# Mutating a helical minibinder against an anti-sigma factor antagonist

The starting design was a 67-residue minibinder that laid its first and third helices against an anti-sigma factor antagonist from Pseudomonadota.

Target sequence: MKHETKIDGTTVIVTFSGEIDLEHSPKAREVLLDGLDKGRSMIVDMSGVNVIDSSGVASLLEAFQLARNKGMDFYIAAITDPVFRVFKLARLETVFDIVDSVADGMDKV

Starting binder: MDAYIENLIKLFRELREAVEERGFDREELRREVRRIAARYPFLSPEFVEGLIEYSEEDLEEAKRRRQ

Predicted starting complex, target first:
């Protein structure tokens, strides 16, 4: 799993690529939580993520919960088909705000 | 709302533990997911069936990583 954090104005853009699974979810959690201290909104670019498991989902939910506690907007952007299928099975599309692209997320913040 | 999200986090952590730490086969996992889900009464039967399918896919991926 690779990750990058960018700050655009008051919005933190976190990009993941590869797999957010048991091995990588602690690092993904750390990156997300650290990013929430650096802005007023977060967009998680999932365009490079092709695998997610229950540990990765838990990490995303924890970041989402913290963002809500801070009054921050939190978007999942550019979700891939394999990951979206996982989200649908667990009904996470009703929990997360999902946008088609980082640009679409930026238009909402 | 905060309690709902908190419960989801706990649920997915329990599912991960069932898949990665308990050494279940597919049928044992199905039973364990139902037992876990019973502790979360807000889940519809349809949602629980989705969690079972989700966890079975999770198990298959975990097996691939171990091989």
């Amino acid at each position: 799993m690779k990750h990058e954090t960018k700050i655009d104005g008051t919005t933190v853009i976190v990009t993941f690529s590869g797999e957010i699974d048991l091995e990588h979810s602690p690092k993904a959690r750390e990156v997300l939580l650290d990013g929430l201290d650096k802005g007023r909104s977060m967009i998680v670019d999932m365009s490079g993520v092709n695998v997610i498991d229950s540990s990765g989902v838990a990490s995303l939910l924890e970041a989402f919960q913290l963002a809500r506690n801070k009054g921050m907007d939190f978007y999942i952007a550019a979700i891939t088909d394999p990951v979206f299928r996982v989200f649908k099975l667990a009904r996470l599309e009703t929990v997360f705000d999902i946008v088609d692209s980082v640009a679409d997320g930026m238009d909402k913040v | 709302m905060d309690a709902y999200i908190e419960n989801l986090i706990k649920l997915f952590r329990e599912l991960r533990e069932a898949v990665e730490e308990r050494g279940f086969d597919r049928e044992e996992l199905r039973r364990e997911v139902r037992r876990i889900a019973a502790r979360y009464p807000f889940l519809s039967p349809e949602f629980v069936e989705g969690l079972i399918e989700y966890s079975e896919e999770d198990l298959e991926e975990a097996k691939r990583r171990r091989q």

On binder helix 1, Ile5, Ile9, Phe12 and Arg16 followed the target helix running from Ser54 to Arg68. On binder helix 3, Phe47 and Tyr54 lay against the target's Val86 to Arg91 region, while Arg65 reached its acidic Asp21 and Asp53.

All structures and mutational effects described here were computed, not measured. Each mutant was made from the parent sequence, the best binder so far, and only improvements were carried forward.

## 1. Positions 1, 5 and 16

The first mutant had glutamine in place of Met1, tryptophan in place of Ile5 and asparagine in place of Arg16. Met1 and Ile5 had shared target Arg68, while Arg16 had touched target Leu22, Ser54 and Ser55. With these mutations, predicted binding went down. No reliable bound arrangement emerged, so contacts could not explain the loss.

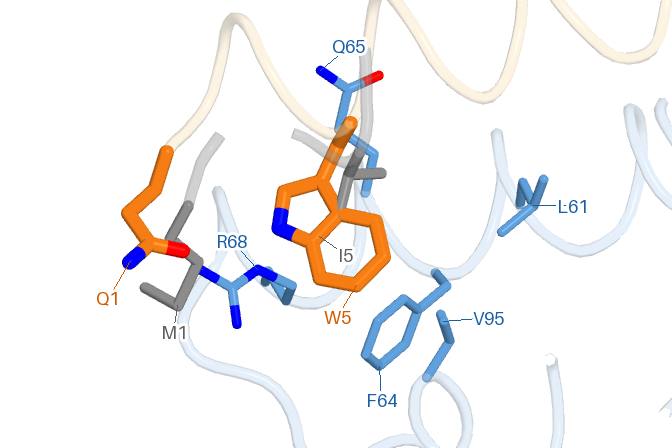
Trp5 and Gln1 near target Phe64, Gln65 and Arg68, with old side chains gray, new ones orange and target residues blue. Each close-up shows one of several predicted models, with close polar atoms joined by dashes; the text counts only contacts that most of the models share.

## 2. Position 50

Aspartate went in place of Gly50, which had grazed target Leu89. Once it was in the sequence, computed affinity was higher, and this mutant became the parent. Asp50 formed a salt bridge with target Arg91, a charge pairing that probably explained the gain.

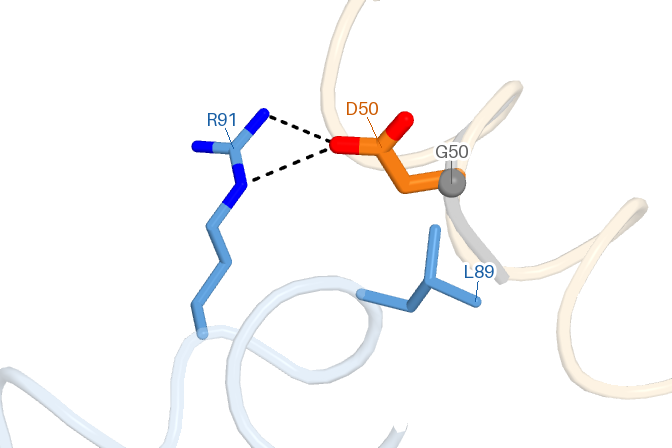
Aspartate in place of Gly50, beside target Leu89 and Arg91.

## 3. Positions 1, 6 and 16

This mutant carried leucine in place of Met1, aspartate in place of Glu6 and lysine in place of Arg16. The originals had met target Arg68, Gln65 (faintly), and Leu22 and Ser55, respectively. Modeling suggested that the binder lost affinity. Its placement was too uncertain to show why.

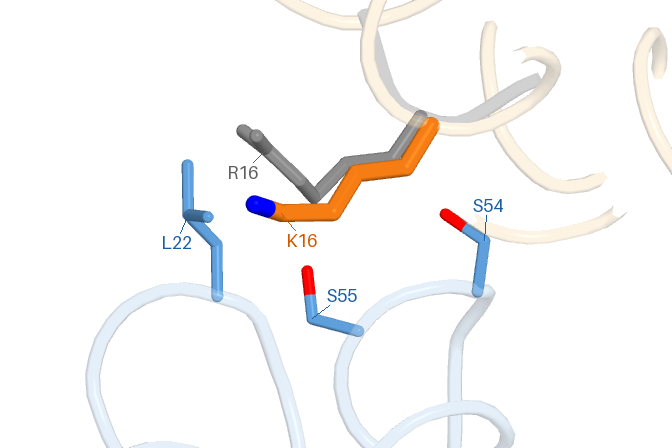
Lysine in place of Arg16, near target Leu22, Ser54 and Ser55.

## 4. Positions 47, 61 and 62

Methionine went in place of Phe47, arginine in place of Glu61 and glutamate in place of Ala62. Phe47 had rested on target Ala90 and Arg91, Glu61 had sat near target Glu19, and Ala62 had lacked a steady partner. Predicted binding went up, and all three were kept.

Met47 held the same contacts, and Arg61 reached target Val51, although binder Asp50 lost its salt bridge. Relief of repulsion from target Glu19 may have helped, as may new packing of binder Tyr4 and Leu8 against target Val95 and Leu92.

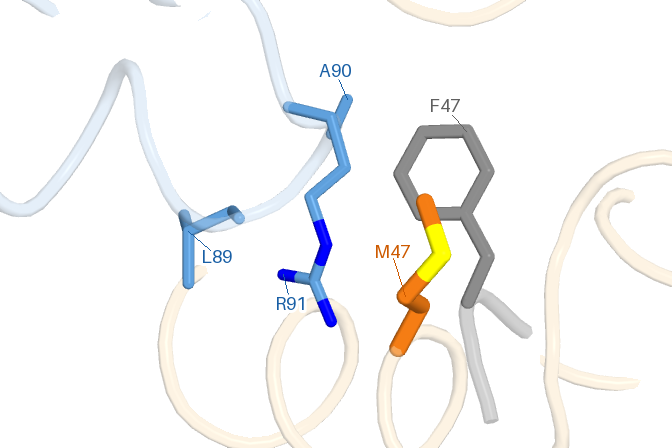
Methionine in place of Phe47, beside target Ala90 and Arg91.

## 5. Positions 1, 5 and 16

Next came glutamate in place of Met1, glutamine in place of Ile5 and tyrosine in place of Arg16. Met1 had touched target Arg68, Ile5 target Phe64, Gln65 and Arg68, and Arg16 had paired with target Asp53. Once these were in, expected affinity was far lower. Glu1 lost contact, Gln5 released target Gln65, and Tyr16 lay against target Leu22, Ser54 and Ser55. Lost hydrophobic packing or crowding may have contributed.

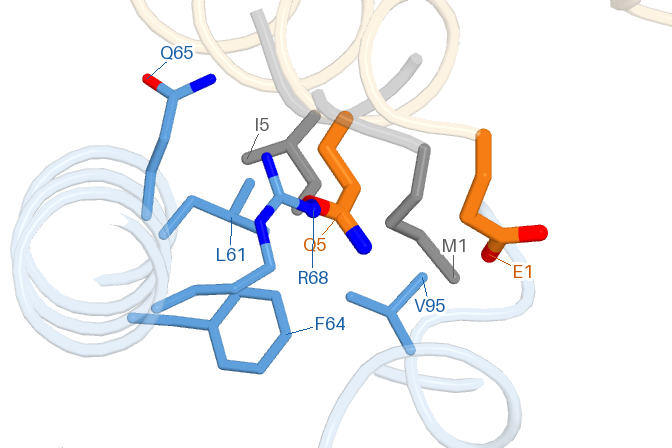
Gln5 and Glu1 near target Phe64, Gln65 and Arg68.

## 6. Position 16

Alanine went in place of Arg16, which had touched target Leu22 and Ser55 and bridged to its Asp53. Modeling suggested a large gain in affinity, giving a new parent sequence. Ala16 nestled against target Ser54 and Ser55, and binder Arg13 gained a hydrogen bond to target Ser59. The small side chain probably let the helices seat more closely, outweighing the lost salt bridge.

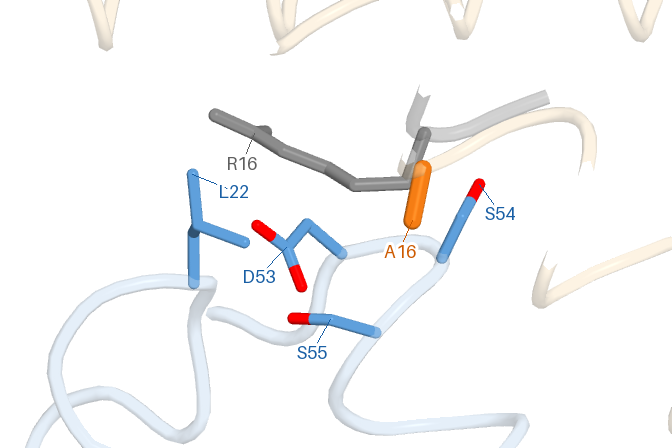
Alanine in place of Arg16, near target Leu22, Asp53, Ser54 and Ser55.

## 7. Position 20

Alanine went in place of Glu20, which had leaned on target Leu22. Predicted binding stayed about level, and the parent kept glutamate. Ala20 scarcely reached that leucine, suggesting that the contact was worth little.

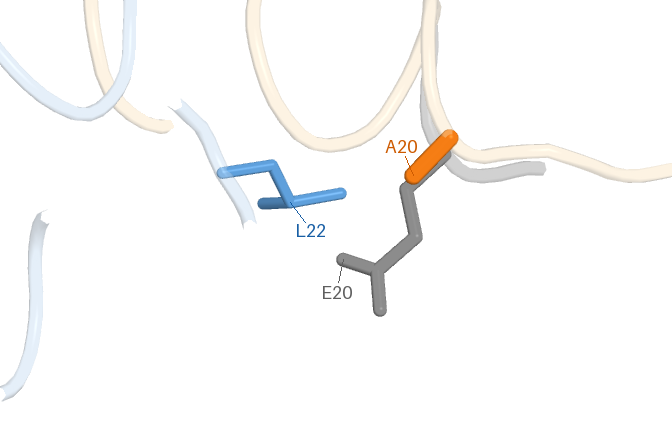
Alanine in place of Glu20, near target Leu22.

## 8. Positions 12, 16 and 58

This mutant had methionine in place of Phe12, tyrosine in place of Ala16 and serine in place of Asp58. Phe12 had spanned target Ser54, Val57, Ala58, Ala90 and Leu92, Ala16 had met target Ser54 and Ser55, and Asp58 target Asp53. With these present, computed affinity was far lower. Met12 missed target Ala90 and Leu92, Ser58 made no lasting contact, and binder Arg13 lost its hydrogen bond. Removing one ring may have left a gap while adding another caused crowding.

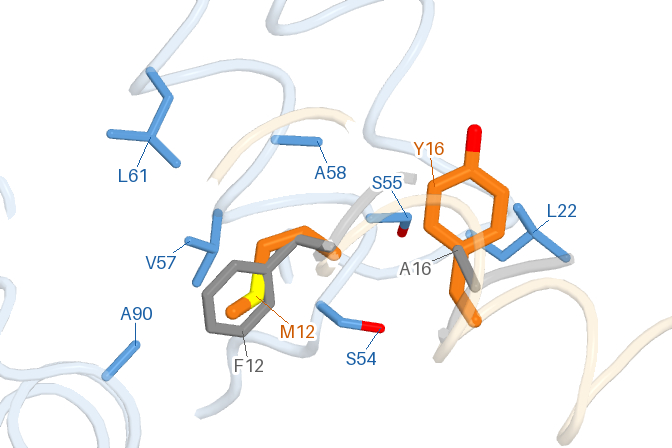
Met12 and Tyr16 near target Leu22, Ser54, Val57 and Ala90.

## 9. Positions 4, 13, 16 and 20

Glutamate went in place of Tyr4, tyrosine in place of Arg13, isoleucine in place of Ala16 and arginine in place of Glu20. Their target partners had included, respectively, Val95; Ser59 and Glu62; Ser54 and Ser55; and Leu22. Modeling suggested that affinity fell. Glu4 only brushed target Val95, and Tyr13 offered target Glu62 a hydrogen bond instead of a salt bridge. These losses, or Ile16's bulk, perhaps outweighed Arg20's new bridge to target Asp53.

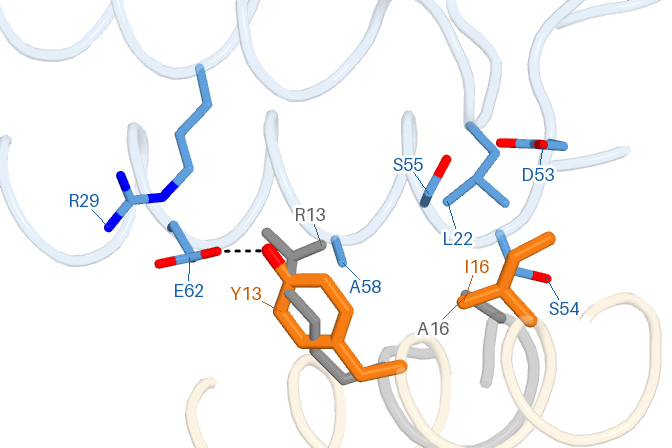
Tyr13 and Ile16 near target Leu22, Ser55, Ala58 and Glu62.

## 10. Positions 54, 55 and 58

Helix 3 received phenylalanine in place of Tyr54, asparagine in place of Ser55 and threonine in place of Asp58. Tyr54 had hydrogen-bonded to the target backbone from Ile52 to Ser54, binder Ser55 had lacked steady contact, and Asp58 had abutted target Asp53. Predicted binding went up, and all three entered the parent.

Phe54 lost the backbone bonds but still covered target Val86 and Leu89, and Asn55 hydrogen-bonded to target Ser54. Thr58 met target Asp53 without a repelling charge, a plausible benefit that was not tested alone.

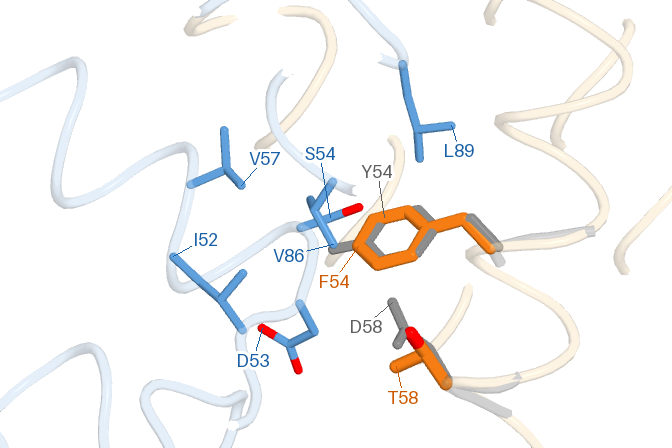
Phe54 and Thr58 near target Asp53, Ser54, Val86 and Leu89.

## 11. Positions 15, 16 and 66

Asparagine went in place of Leu15, leucine in place of Ala16 and methionine in place of Arg66. Only Ala16 had made firm contact, with target Ser54 and Ser55. Once these were in, expected affinity was far lower. Leu16 traded target Ser54 for Leu22, and binder Arg13 lost its hydrogen bond, again suggesting too much bulk at position 16.

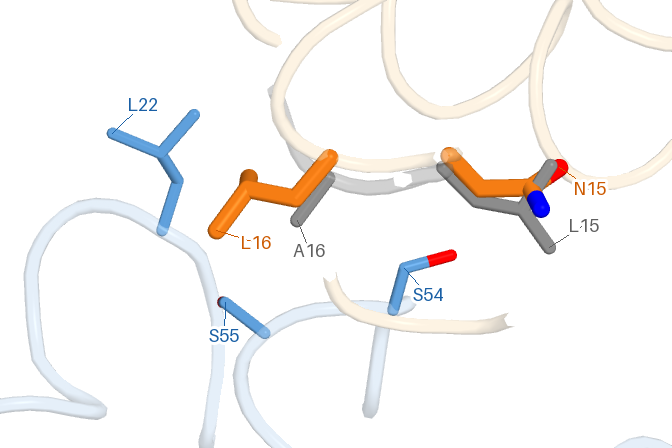
Leu16 and Asn15 near target Leu22, Ser54 and Ser55.

## 12. Positions 9, 12 and 20

This mutant carried methionine in place of Ile9 and leucine in place of both Phe12 and Glu20. Their target contacts had included Gln65, Ala90 and Leu22, respectively. Modeling suggested a large loss of affinity. Met9 no longer touched target Gln65, and Leu12 fell short of target Ala90. Shape apparently mattered here as well as hydrophobicity.

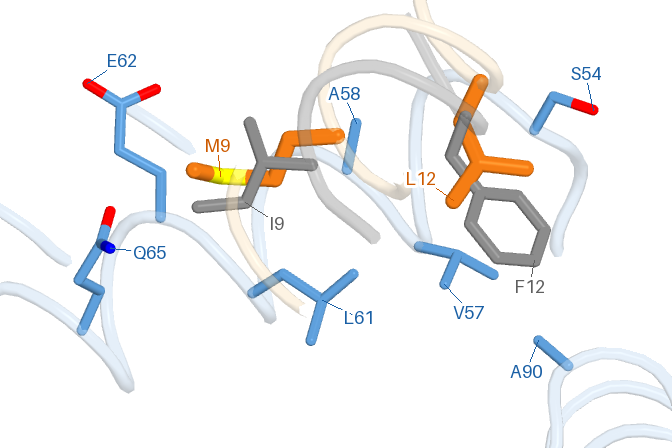
Leu12 and Met9 near target Val57, Leu61, Gln65 and Ala90.

## 13. Position 51

Phenylalanine went in place of Leu51, which had rested against target Leu89. Predicted binding went down. Phe51 kept that contact, but binder Met47 lost target Ala90, so the larger ring may have disturbed neighboring packing.

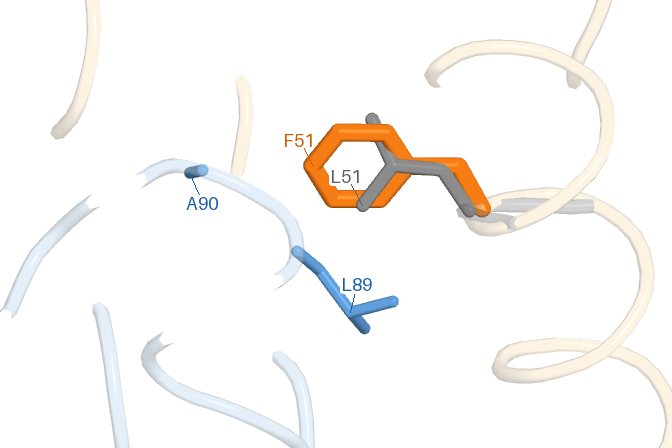
Phenylalanine in place of Leu51, near target Leu89 and Ala90.

## 14. Position 40

Phenylalanine went in place of Tyr40, a loop residue off the interface. With it in the sequence, computed affinity was essentially unchanged, and the parent stood. Phe40 likewise found no partner, so the hydroxyl seemed dispensable.

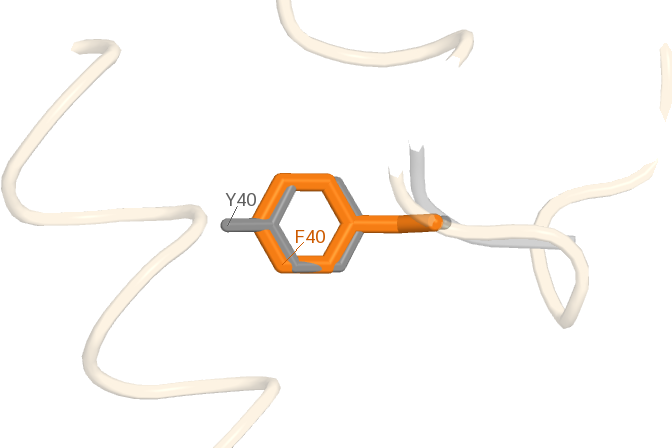
Phenylalanine in place of Tyr40, with no target residue close enough to draw.

## 15. Position 39

Glycine went in place of Arg39, on helix 2 and clear of the target. Modeling suggested that the binder retained its affinity, and the mutation was not kept. Gly39 also lay outside the interface, which probably explained the tolerance.

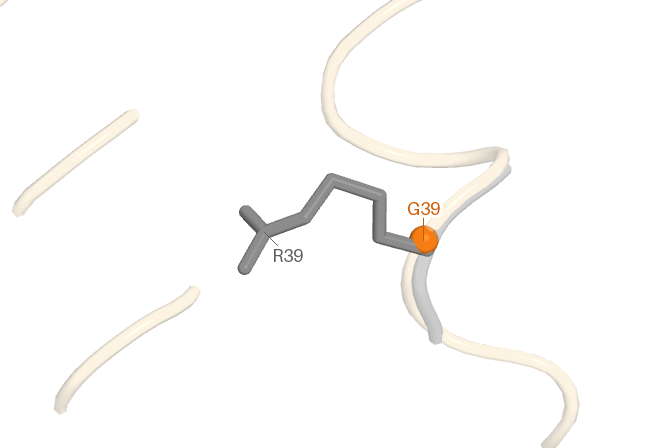
Glycine in place of Arg39, with no target residue nearby.

## 16. Positions 1, 22, 52 and 65

Serine went in place of Met1, alanine in place of Arg22, valine in place of Ile52 and lysine in place of Arg65. Only Arg65 had been firmly engaged, bridging to target Glu19, Asp21 and Glu23. Predicted binding went up, and the mutant became the parent. Lys65 kept the first two bridges and the other three residues made no steady contact, so the contacts left the gain unexplained.

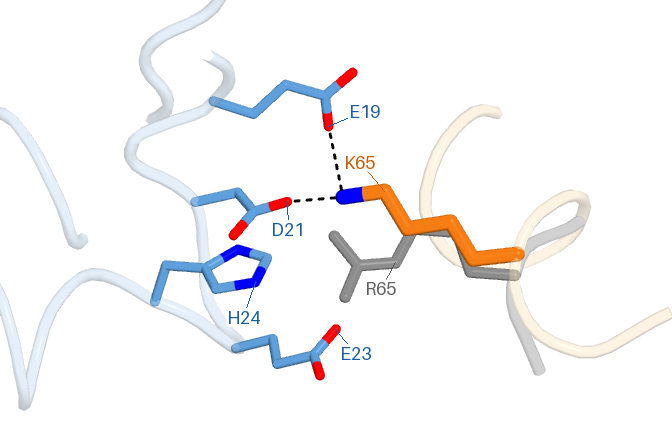
Lysine in place of Arg65, near target Glu19, Asp21 and Glu23.

## 17. Positions 12, 47, 55 and 65

Glutamine went in place of both Phe12 and Met47, serine in place of Asn55 and asparagine in place of Lys65. The first two had shared target Ala90, Asn55 had bonded to target Ser54, and Lys65 to target Glu19 and Asp21. Once these were in, expected affinity was lower. Gln12 hydrogen-bonded to target Ser54, but neither glutamine reached target Ala90, Ser55 lost its partner and Asn65 formed no salt bridges. Any of these losses could have contributed.

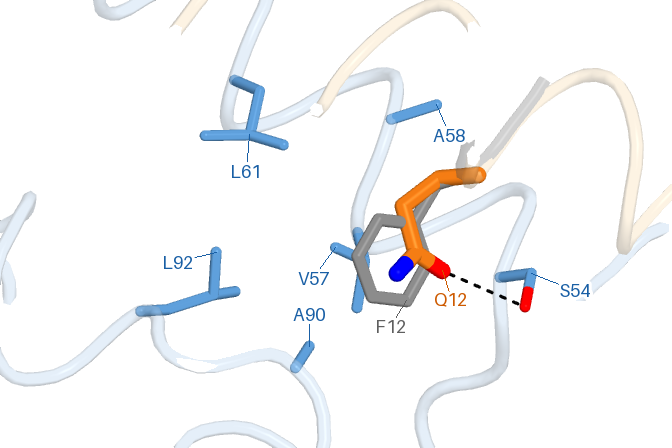
Glutamine in place of Phe12, near target Ser54, Val57, Ala58 and Ala90.

## What the predictions favored

Mutant 16 was the best overall, with predicted binding far above the start. It combined the mutations of mutants 2, 4, 6, 10 and 16.

Final binder: SDAYIENLIKLFRELAEAVEEAGFDREELRREVRRIAARYPFLSPEMVEDLVEFNEETLEREKRKRQ

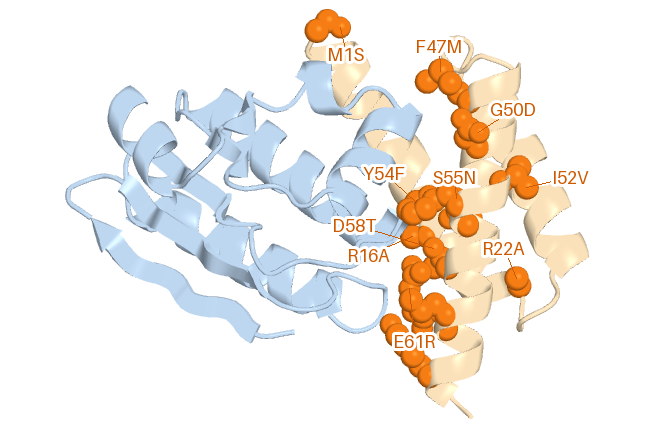
The final complex, with the target pale blue, the binder pale orange and side chains that differ from the start as orange spheres.

On binder helix 1, the predictions favored hydrophobic Ile5 and Ile9, a phenylalanine at 12 reaching from target Val57 to Ala90, and Arg13 opposite target Glu62. The largest isolated gain came from a small alanine at 16, against target Ser54 and Ser55.

On binder helix 3, they favored nonpolar residues at 47, 51 and 54 around target Leu89 and Ala90, and aspartate at 50, although its salt bridge did not persist. They also favored neutral polar residues at 55 and 58 beside target Ser54 and Asp53, and positive charges at 61 and 65 toward the target's acidic loop.

The predictions disfavored bulk at binder positions 16 and 51, loss of the ring at 12, and polar replacements for hydrophobic contacts. Most of these preferences came from combined mutations and remained less certain than those isolated at 16, 50 and 51.